Nanobody design against a Hexamitinae thioredoxin domain protein

The target is a thioredoxin domain-containing protein from Hexamitinae, and the sequence used here may be one domain of it.

Target sequence: MLFLALSVQIKELHTGVELKTFLNDNEYVFLKFFMDTCGHCHHLAPRFIDLEDMSPQAKLAEFNCNTDNSVCNEYEVNGVPTLLLFKNGKQIGEYESEYRDPKPMNKWISKTISEQNKTEM

Starting nanobody (VHH): QVQLQESGGGLVQAGGSLRLSCAASGSTDGIDSMGWYRQAPGKQRELLASITSGGTKLYADSVKDRFTISRDNAKNTVYLQINSLKPEDTAVYYCNSLVLGPGDYDDIYWGQGTQVTVSS

Predicted starting complex, target first:
Amino acid sequence: MLFLALSVQIKELHTGVELKTFLNDNEYVFLKFFMDTCGHCHHLAPRFIDLEDMSPQAKLAEFNCNTDNSVCNEYEVNGVPTLLLFKNGKQIGEYESEYRDPKPMNKWISKTISEQNKTEM
Amino acid sequence: QVQLQESGGGLVQAGGSLRLSCAASGSTDGIDSMGWYRQAPGKQRELLASITSGGTKLYADSVKDRFTISRDNAKNTVYLQINSLKPEDTAVYYCNSLVLGPGDYDDIYWGQGTQVTVSS
Repeated sequence: MLFLALSVQIKELHTGVELKTFLNDNEYVFLKFFMDTCGHCHHLAPRFIDLEDMSPQAKLAEFNCNTDNSVCNEYEVNGVPTLLLFKNGKQIGEYESEYRDPKPMNKWISKTISEQNKTEM
Repeated sequence: QVQLQESGGGLVQAGGSLRLSCAASGSTDGIDSMGWYRQAPGKQRELLASITSGGTKLYADSVKDRFTISRDNAKNTVYLQINSLKPEDTAVYYCNSLVLGPGDYDDIYWGQGTQVTVSS
């Protein structure tokens, strides 16, 4: 039996405590909210893995709304998948582009971080 | 655009059964999946079962031997048969639906919930 080990893994978060800890431990987090039965979420999943391989400026993570839906309500997740960018635990953007490919997502992350740094006084 | 109406909750003795119903109305052609959740006071809302438009079913391990989800496509209604009820099953039971949106995402809709109370 041949086992293929991926060298990059995206952290899957299941509780609000896990999420808050992860957001506090990492300066920038790009977070995907998803549900197990969501067709668009399944389509996005391999693209999110490809994004990680591009070494983006934010740590990638995902939160399964099936395991703790109250967290998704807290972040006003009204549809899935939802892609949010955080700085030090505070939401600084939402990726709403129809272009959910790795390169556009990575470019948006970098631009949003750059713009956030310019507006911090 | 989709409205969900739960029914079938109530008071039941331990060991009893209930059949919950969730009727979807409105723009139902885009329904991707429907599911059942429950939330007891002070607890997180948890997934119990879901069924896709293609008929694929998913159950939480905690309930898979007692609960059965089914769907009547003609009525856009999903059912949750809940058997061998225990006092620990007391909760508000919510129906949800994932509906294909115009973009690359599913919109999430929730019903108002139906109370299930299991007495010992």

Numbering is sequential along each chain and follows no antibody scheme. The target site lies largely in loops, which carry Met35, Thr37, Cys38 and the stretch from Asn78 to Pro81, along with Glu98 and Arg100. Helices add Gly39, His40, Cys65, Asn66 and Asn69, and a strand adds Glu94.

All structures and effects are computed rather than measured, with each effect inferred by comparing how predicted interfaces score. Every mutant is made from, and judged against, the best design so far, called the incumbent.

Mutant 1. S50T, in the binder's CDR2, scores below the starting design. Threonine keeps the hydroxyl of serine and adds a methyl group. Neither version is placed on the target with confidence, so contacts cannot explain the result, and Ser50 stays.

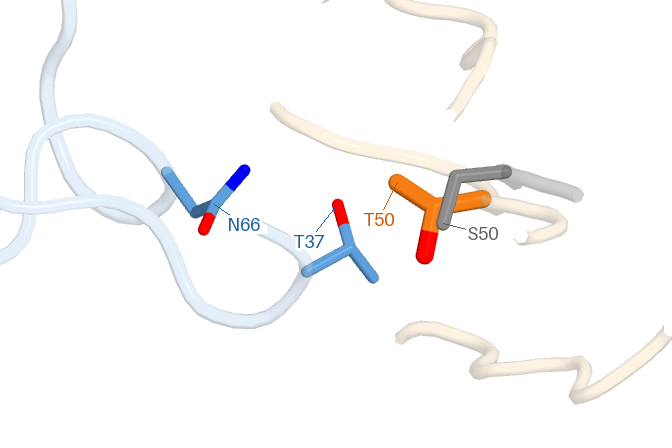
Binder edit S50T is shown with target Thr37 and Asn66, with the old side chain in gray, the new one in orange and target residues in blue. Each close-up shows one of several predicted models, with close polar atoms joined by dashes; a bond that most other predictions lack is treated as absent in the text.

Mutant 2. I108N, in CDR3, comes out behind the starting design in the prediction. It trades a branched hydrocarbon for a polar amide, but the binding geometry is uncertain both before and after, so no lost contact can be identified. The edit is dropped.

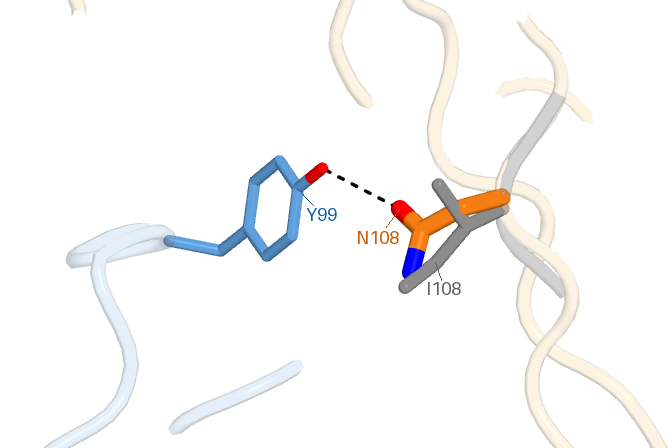
Binder edit I108N is shown with target Tyr99, with the old binder laid onto the new pose.

Mutant 3. S50G in CDR2 and L98F in CDR3 are together inferior to the starting design by the score. One removes a side chain and the other introduces an aromatic ring. With the placement still unreliable and the edits made jointly, neither can be singled out, and both are discarded.

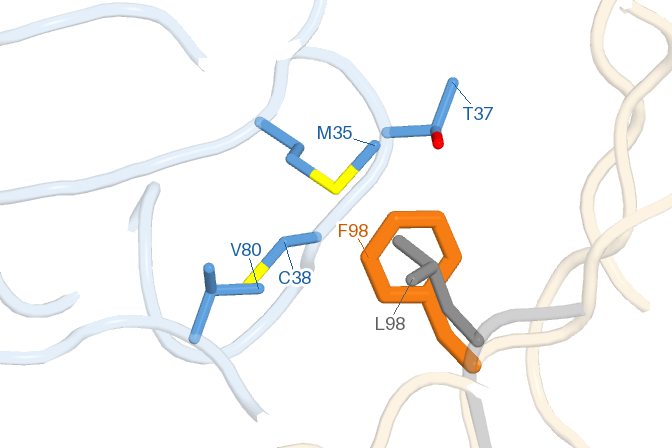
Binder edit L98F is shown with target Met35, Thr37, Cys38 and Val80.

Mutant 4. S33N, in CDR1, is predicted to bind more tightly than the starting design and becomes the incumbent. The nanobody now has a credible position on the target, with its Asn33 just grazing target Thr37. An amide reaches farther than a serine hydroxyl and offers more ways to hydrogen bond, which may help, though so light a contact hardly explains the gain alone.

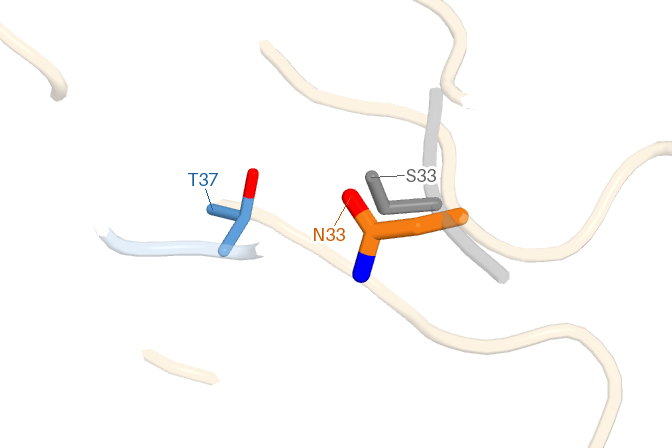
Binder edit S33N is shown with target Thr37.

Mutant 5. D107Y, in CDR3, scores far above the incumbent and is carried forward. Aspartate and tyrosine both only brush target Asn78 and Gly79, so the local contacts do not account for the size of the effect. Elsewhere, binder Arg45 gains a main-chain hydrogen bond with the backbone of target Thr67, while binder Ile108 stops packing against target Asn78. Replacing a charge with a neutral ring may let the whole nanobody settle differently.

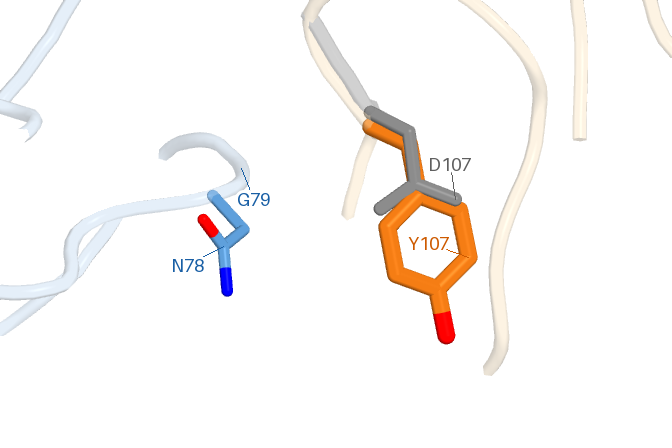
Binder edit D107Y is shown with target Asn78 and Gly79.

Mutant 6. L98R, in CDR3, is predicted to destabilize the complex greatly. In the incumbent, Leu98 rests against target Met35, Thr37 and Cys38; with arginine, the binder can no longer be placed reliably. That patch is uncharged and fairly nonpolar, so it probably has neither room nor a charge partner for a long, positive side chain. Leu98 is retained.

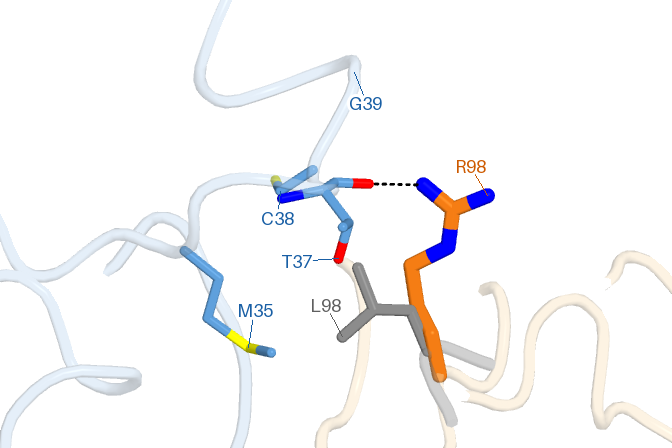
Binder edit L98R is shown with target Met35, Thr37, Cys38 and Gly39.

Mutant 7. I108N, now made in a binder carrying Asn33 and Tyr107, is predicted to bind much more weakly than the incumbent. Ile108 lies against target Met35, Gly79 and Val80, and its backbone hydrogen bonds to that of target Asn78. With asparagine, the model finds no dependable arrangement. Asparagine could in principle make the same backbone bond, so the likely loss is hydrophobic cover for the methionine and valine. Ile108 stays.

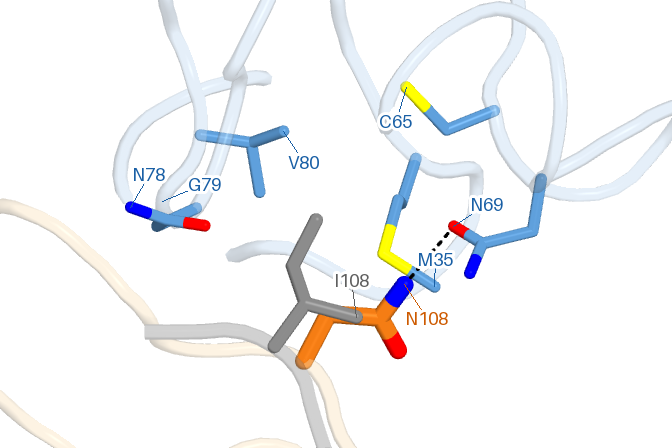
Binder edit I108N is shown with target Met35, Cys65, Asn69, Asn78, Gly79 and Val80.

Mutant 8. Y105N, in CDR3, comes out far behind in the prediction and is not kept. Tyr105 spreads across target Gly79, Val80 and Pro81 and hydrogen bonds to the Gly79 backbone. The shorter asparagine gives this up for a hydrogen bond to target Arg100, and binder Asp104 ends up close to target Glu98. Lost packing and repulsion between these acids may both contribute.

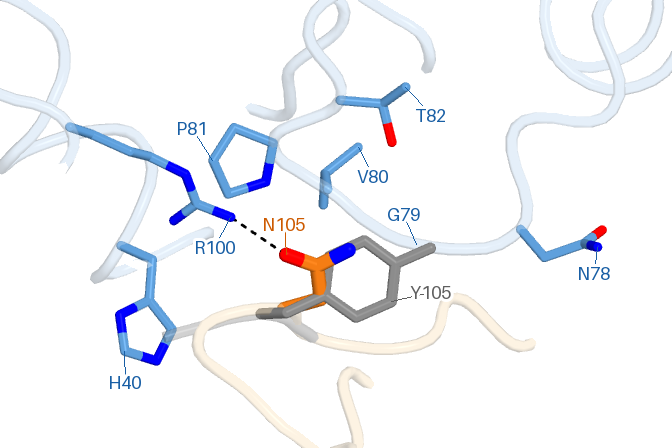
Binder edit Y105N is shown with target residues including Gly79, Val80, Pro81 and Arg100.

Mutant 9. D104H and Y105R, both in CDR3, are jointly superior to the incumbent by the score, and both are adopted. Like the aspartate, His104 sits against target His40 and hydrogen bonds through its backbone to target Arg100, but it also meets target Glu98 without bringing a negative charge. Arg105 keeps the tyrosine's contact with target Val80, bonds to the backbone of Pro81 in place of Gly79, and forms a salt bridge with Glu94, although it comes near the like-charged Arg100. Binder Asp106 gains packing with target Cys38 and binder Tyr107 with target Asn78 and Gly79, while binder Ile108 loses its contact with Gly79. A better match to the target's glutamates is a plausible reason, but neither edit can be credited separately.

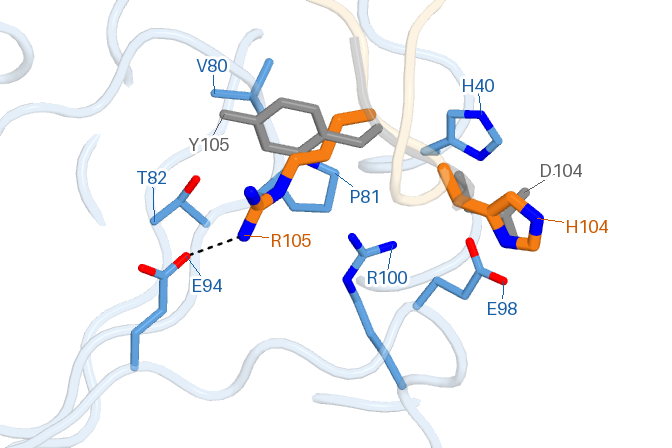
Binder edits D104H and Y105R are shown with target His40, Val80, Pro81, Thr82, Glu94, Glu98 and Arg100.

Mutant 10. D106L, in CDR3, is predicted to stabilize the complex and joins the incumbent. Asp106 touches target Cys38, hydrogen bonds to the backbone of Gly39 and pairs its main chain with that of Val80. Leucine loses the Gly39 bond, keeps the rest and adds packing against target His40. This spot appears to gain more from a well-fitted nonpolar side chain than from the carboxylate and its hydrogen bond.

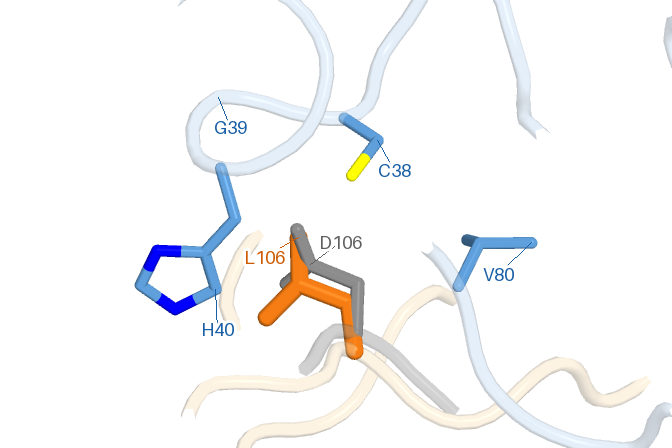
Binder edit D106L is shown with target Cys38, Gly39, His40 and Val80.

Mutant 11. L98F, this time alone, scores far below the incumbent. Phenylalanine keeps the leucine's contacts with target Met35, Thr37 and Cys38 and also reaches Val80, but Gln44 in the binder's framework loses its hydrogen bond to the backbone of target His14. The larger ring may prop the nanobody out of position, so that touching more of the target gives a poorer overall fit. Leu98 remains.

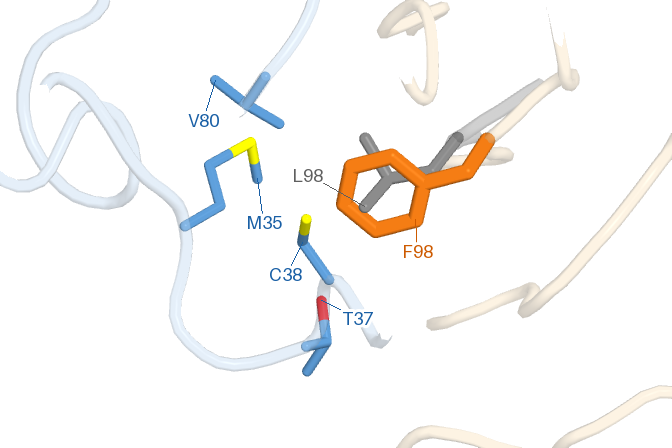
Binder edit L98F is shown with target Met35, Thr37, Cys38 and Val80.

Mutant 12. With L106F and Y107V in CDR3, the nanobody is predicted to bind more weakly, and neither edit is kept. Phe106 preserves the leucine's contacts with target Cys38 and His40 and its backbone bond with Val80. Val107 only skims target Asn78 and Gly79, where the tyrosine lay snugly, while binder Ile108 regains contact with Gly79. The cost could come from the smaller side chain at 107, the larger one at 106, or both.

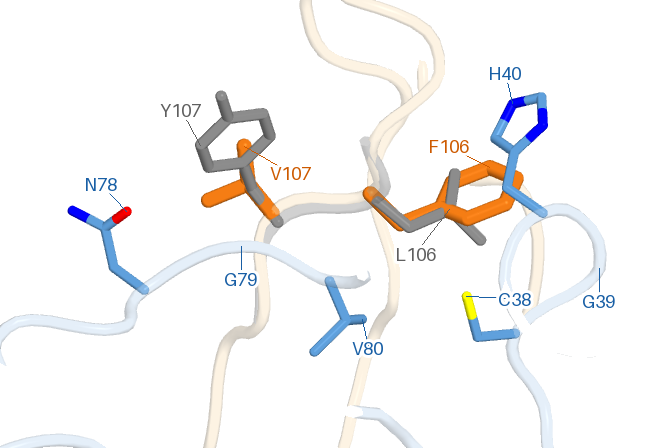
Binder edits L106F and Y107V are shown with target Cys38, Gly39, His40, Asn78, Gly79 and Val80.

Mutant 13. L106Y is inferior to the incumbent by the score and is set aside. Tyrosine meets target Cys38 and His40 and holds the Val80 backbone bond just as leucine does, but binder Ile108 no longer packs against target Asn78. This suggests that a bulky ring at 106 disturbs the neighboring part of CDR3.

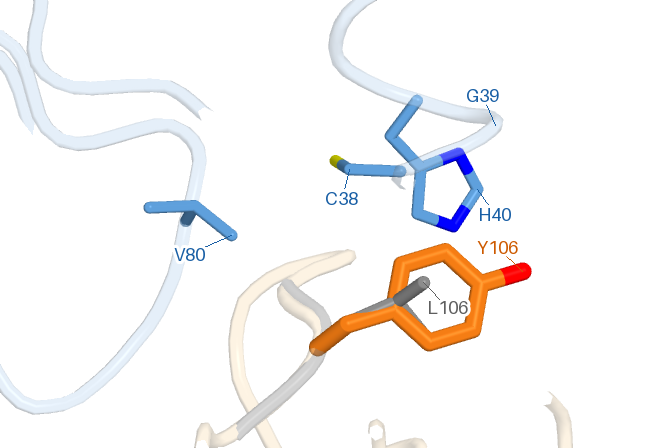
Binder edit L106Y is shown with target Cys38, Gly39, His40 and Val80.

Mutant 14. L106I comes out far behind the incumbent in the prediction. Its own contacts with target Cys38, His40 and Val80 match those of leucine, and the losses appear elsewhere. Binder Asn33 loses its hydrogen bond to the backbone of target Thr37, binder Leu47 parts from the same threonine, and binder Leu98 from target Cys38. Isoleucine is the same size as leucine but branches nearer the backbone, which may shift how the binder sits on this loop. Leu106 is kept.

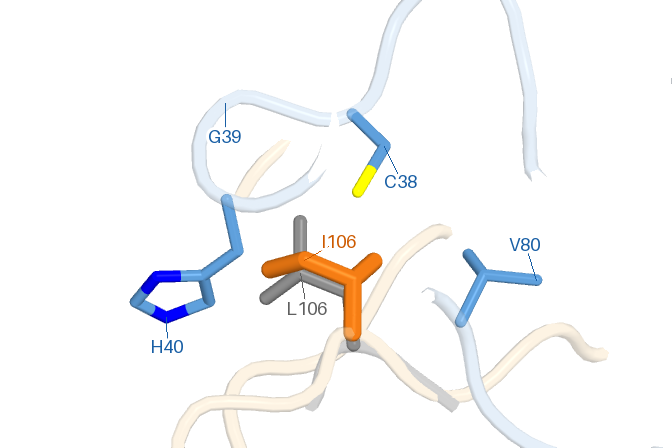
Binder edit L106I is shown with target Cys38, Gly39, His40 and Val80.

Mutant 15. I108N, now alongside His104, Arg105 and Leu106, is predicted to destabilize the complex severely. Ile108 nestles among target Met35, Cys65, Asn78 and Val80 and bonds backbone to backbone with Asn78. The mutant docks differently, with Asn108 only glancing off target Asn69 and Asn73. A polar amide again seems ill suited to this largely hydrophobic patch, and the incumbent stands.

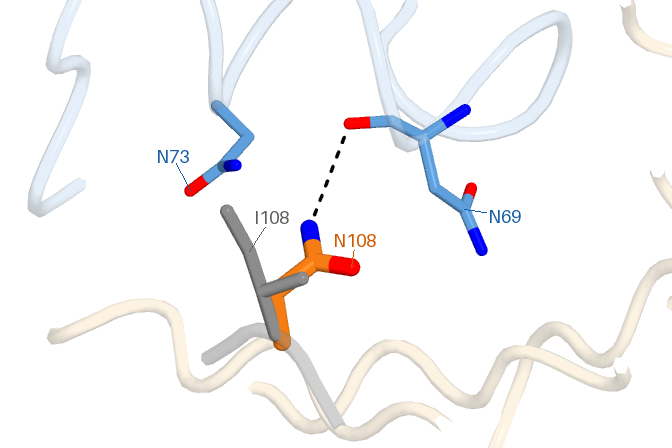
Binder edit I108N is shown with target Asn69 and Asn73, with the old binder laid onto the new pose.

The best design overall is mutant 10, which carries S33N, D104H, Y105R, D106L and D107Y. It scores far above the starting design, and its interface is predicted with confidence.

Final sequence: QVQLQESGGGLVQAGGSLRLSCAASGSTDGIDNMGWYRQAPGKQRELLASITSGGTKLYADSVKDRFTISRDNAKNTVYLQINSLKPEDTAVYYCNSLVLGPGHRLYIYWGQGTQVTVSS

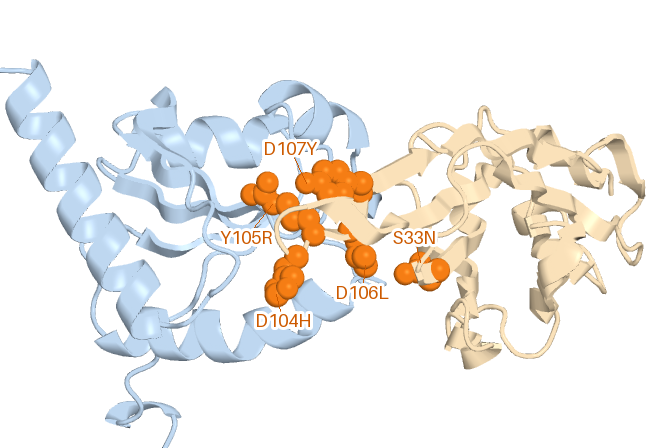
The whole final complex is shown with the target in pale blue, the binder in pale orange and the side chains that differ from the start as orange spheres.

The predictions favor a binder whose CDR3 carries the interface, with the main chain at positions 106 and 108 hydrogen bonded to the backbone of target Val80 and Asn78. They favor aliphatic side chains of a particular shape at the center: Leu98 against target Met35, Thr37 and Cys38, Leu106 against target Cys38 and His40, and Ile108 against target Met35, Cys65 and Val80.

Around that core, tyrosine is preferred to aspartate at binder position 107. Position 105 appears to need a side chain long enough to lie along target Val80 and Pro81, and His104 with Arg105 is the favored pair facing target Glu98 and Glu94. Binder Asn33 adds a hydrogen bond to the backbone of target Thr37. The framework also makes modelled contacts that no edit tests directly: Tyr37 with target Asn66, Gln44 with target His14, Leu47 with target Thr37, and Trp110 with target Met35, Asn66 and Asn69.

In the binder, the predictions disfavor arginine or phenylalanine at 98, asparagine at 105 or 108, and isoleucine, tyrosine and possibly phenylalanine at 106. At 98 and 106, hydrophobicity alone does not seem to be enough, since a replacement can keep its own contacts while costing others across the interface.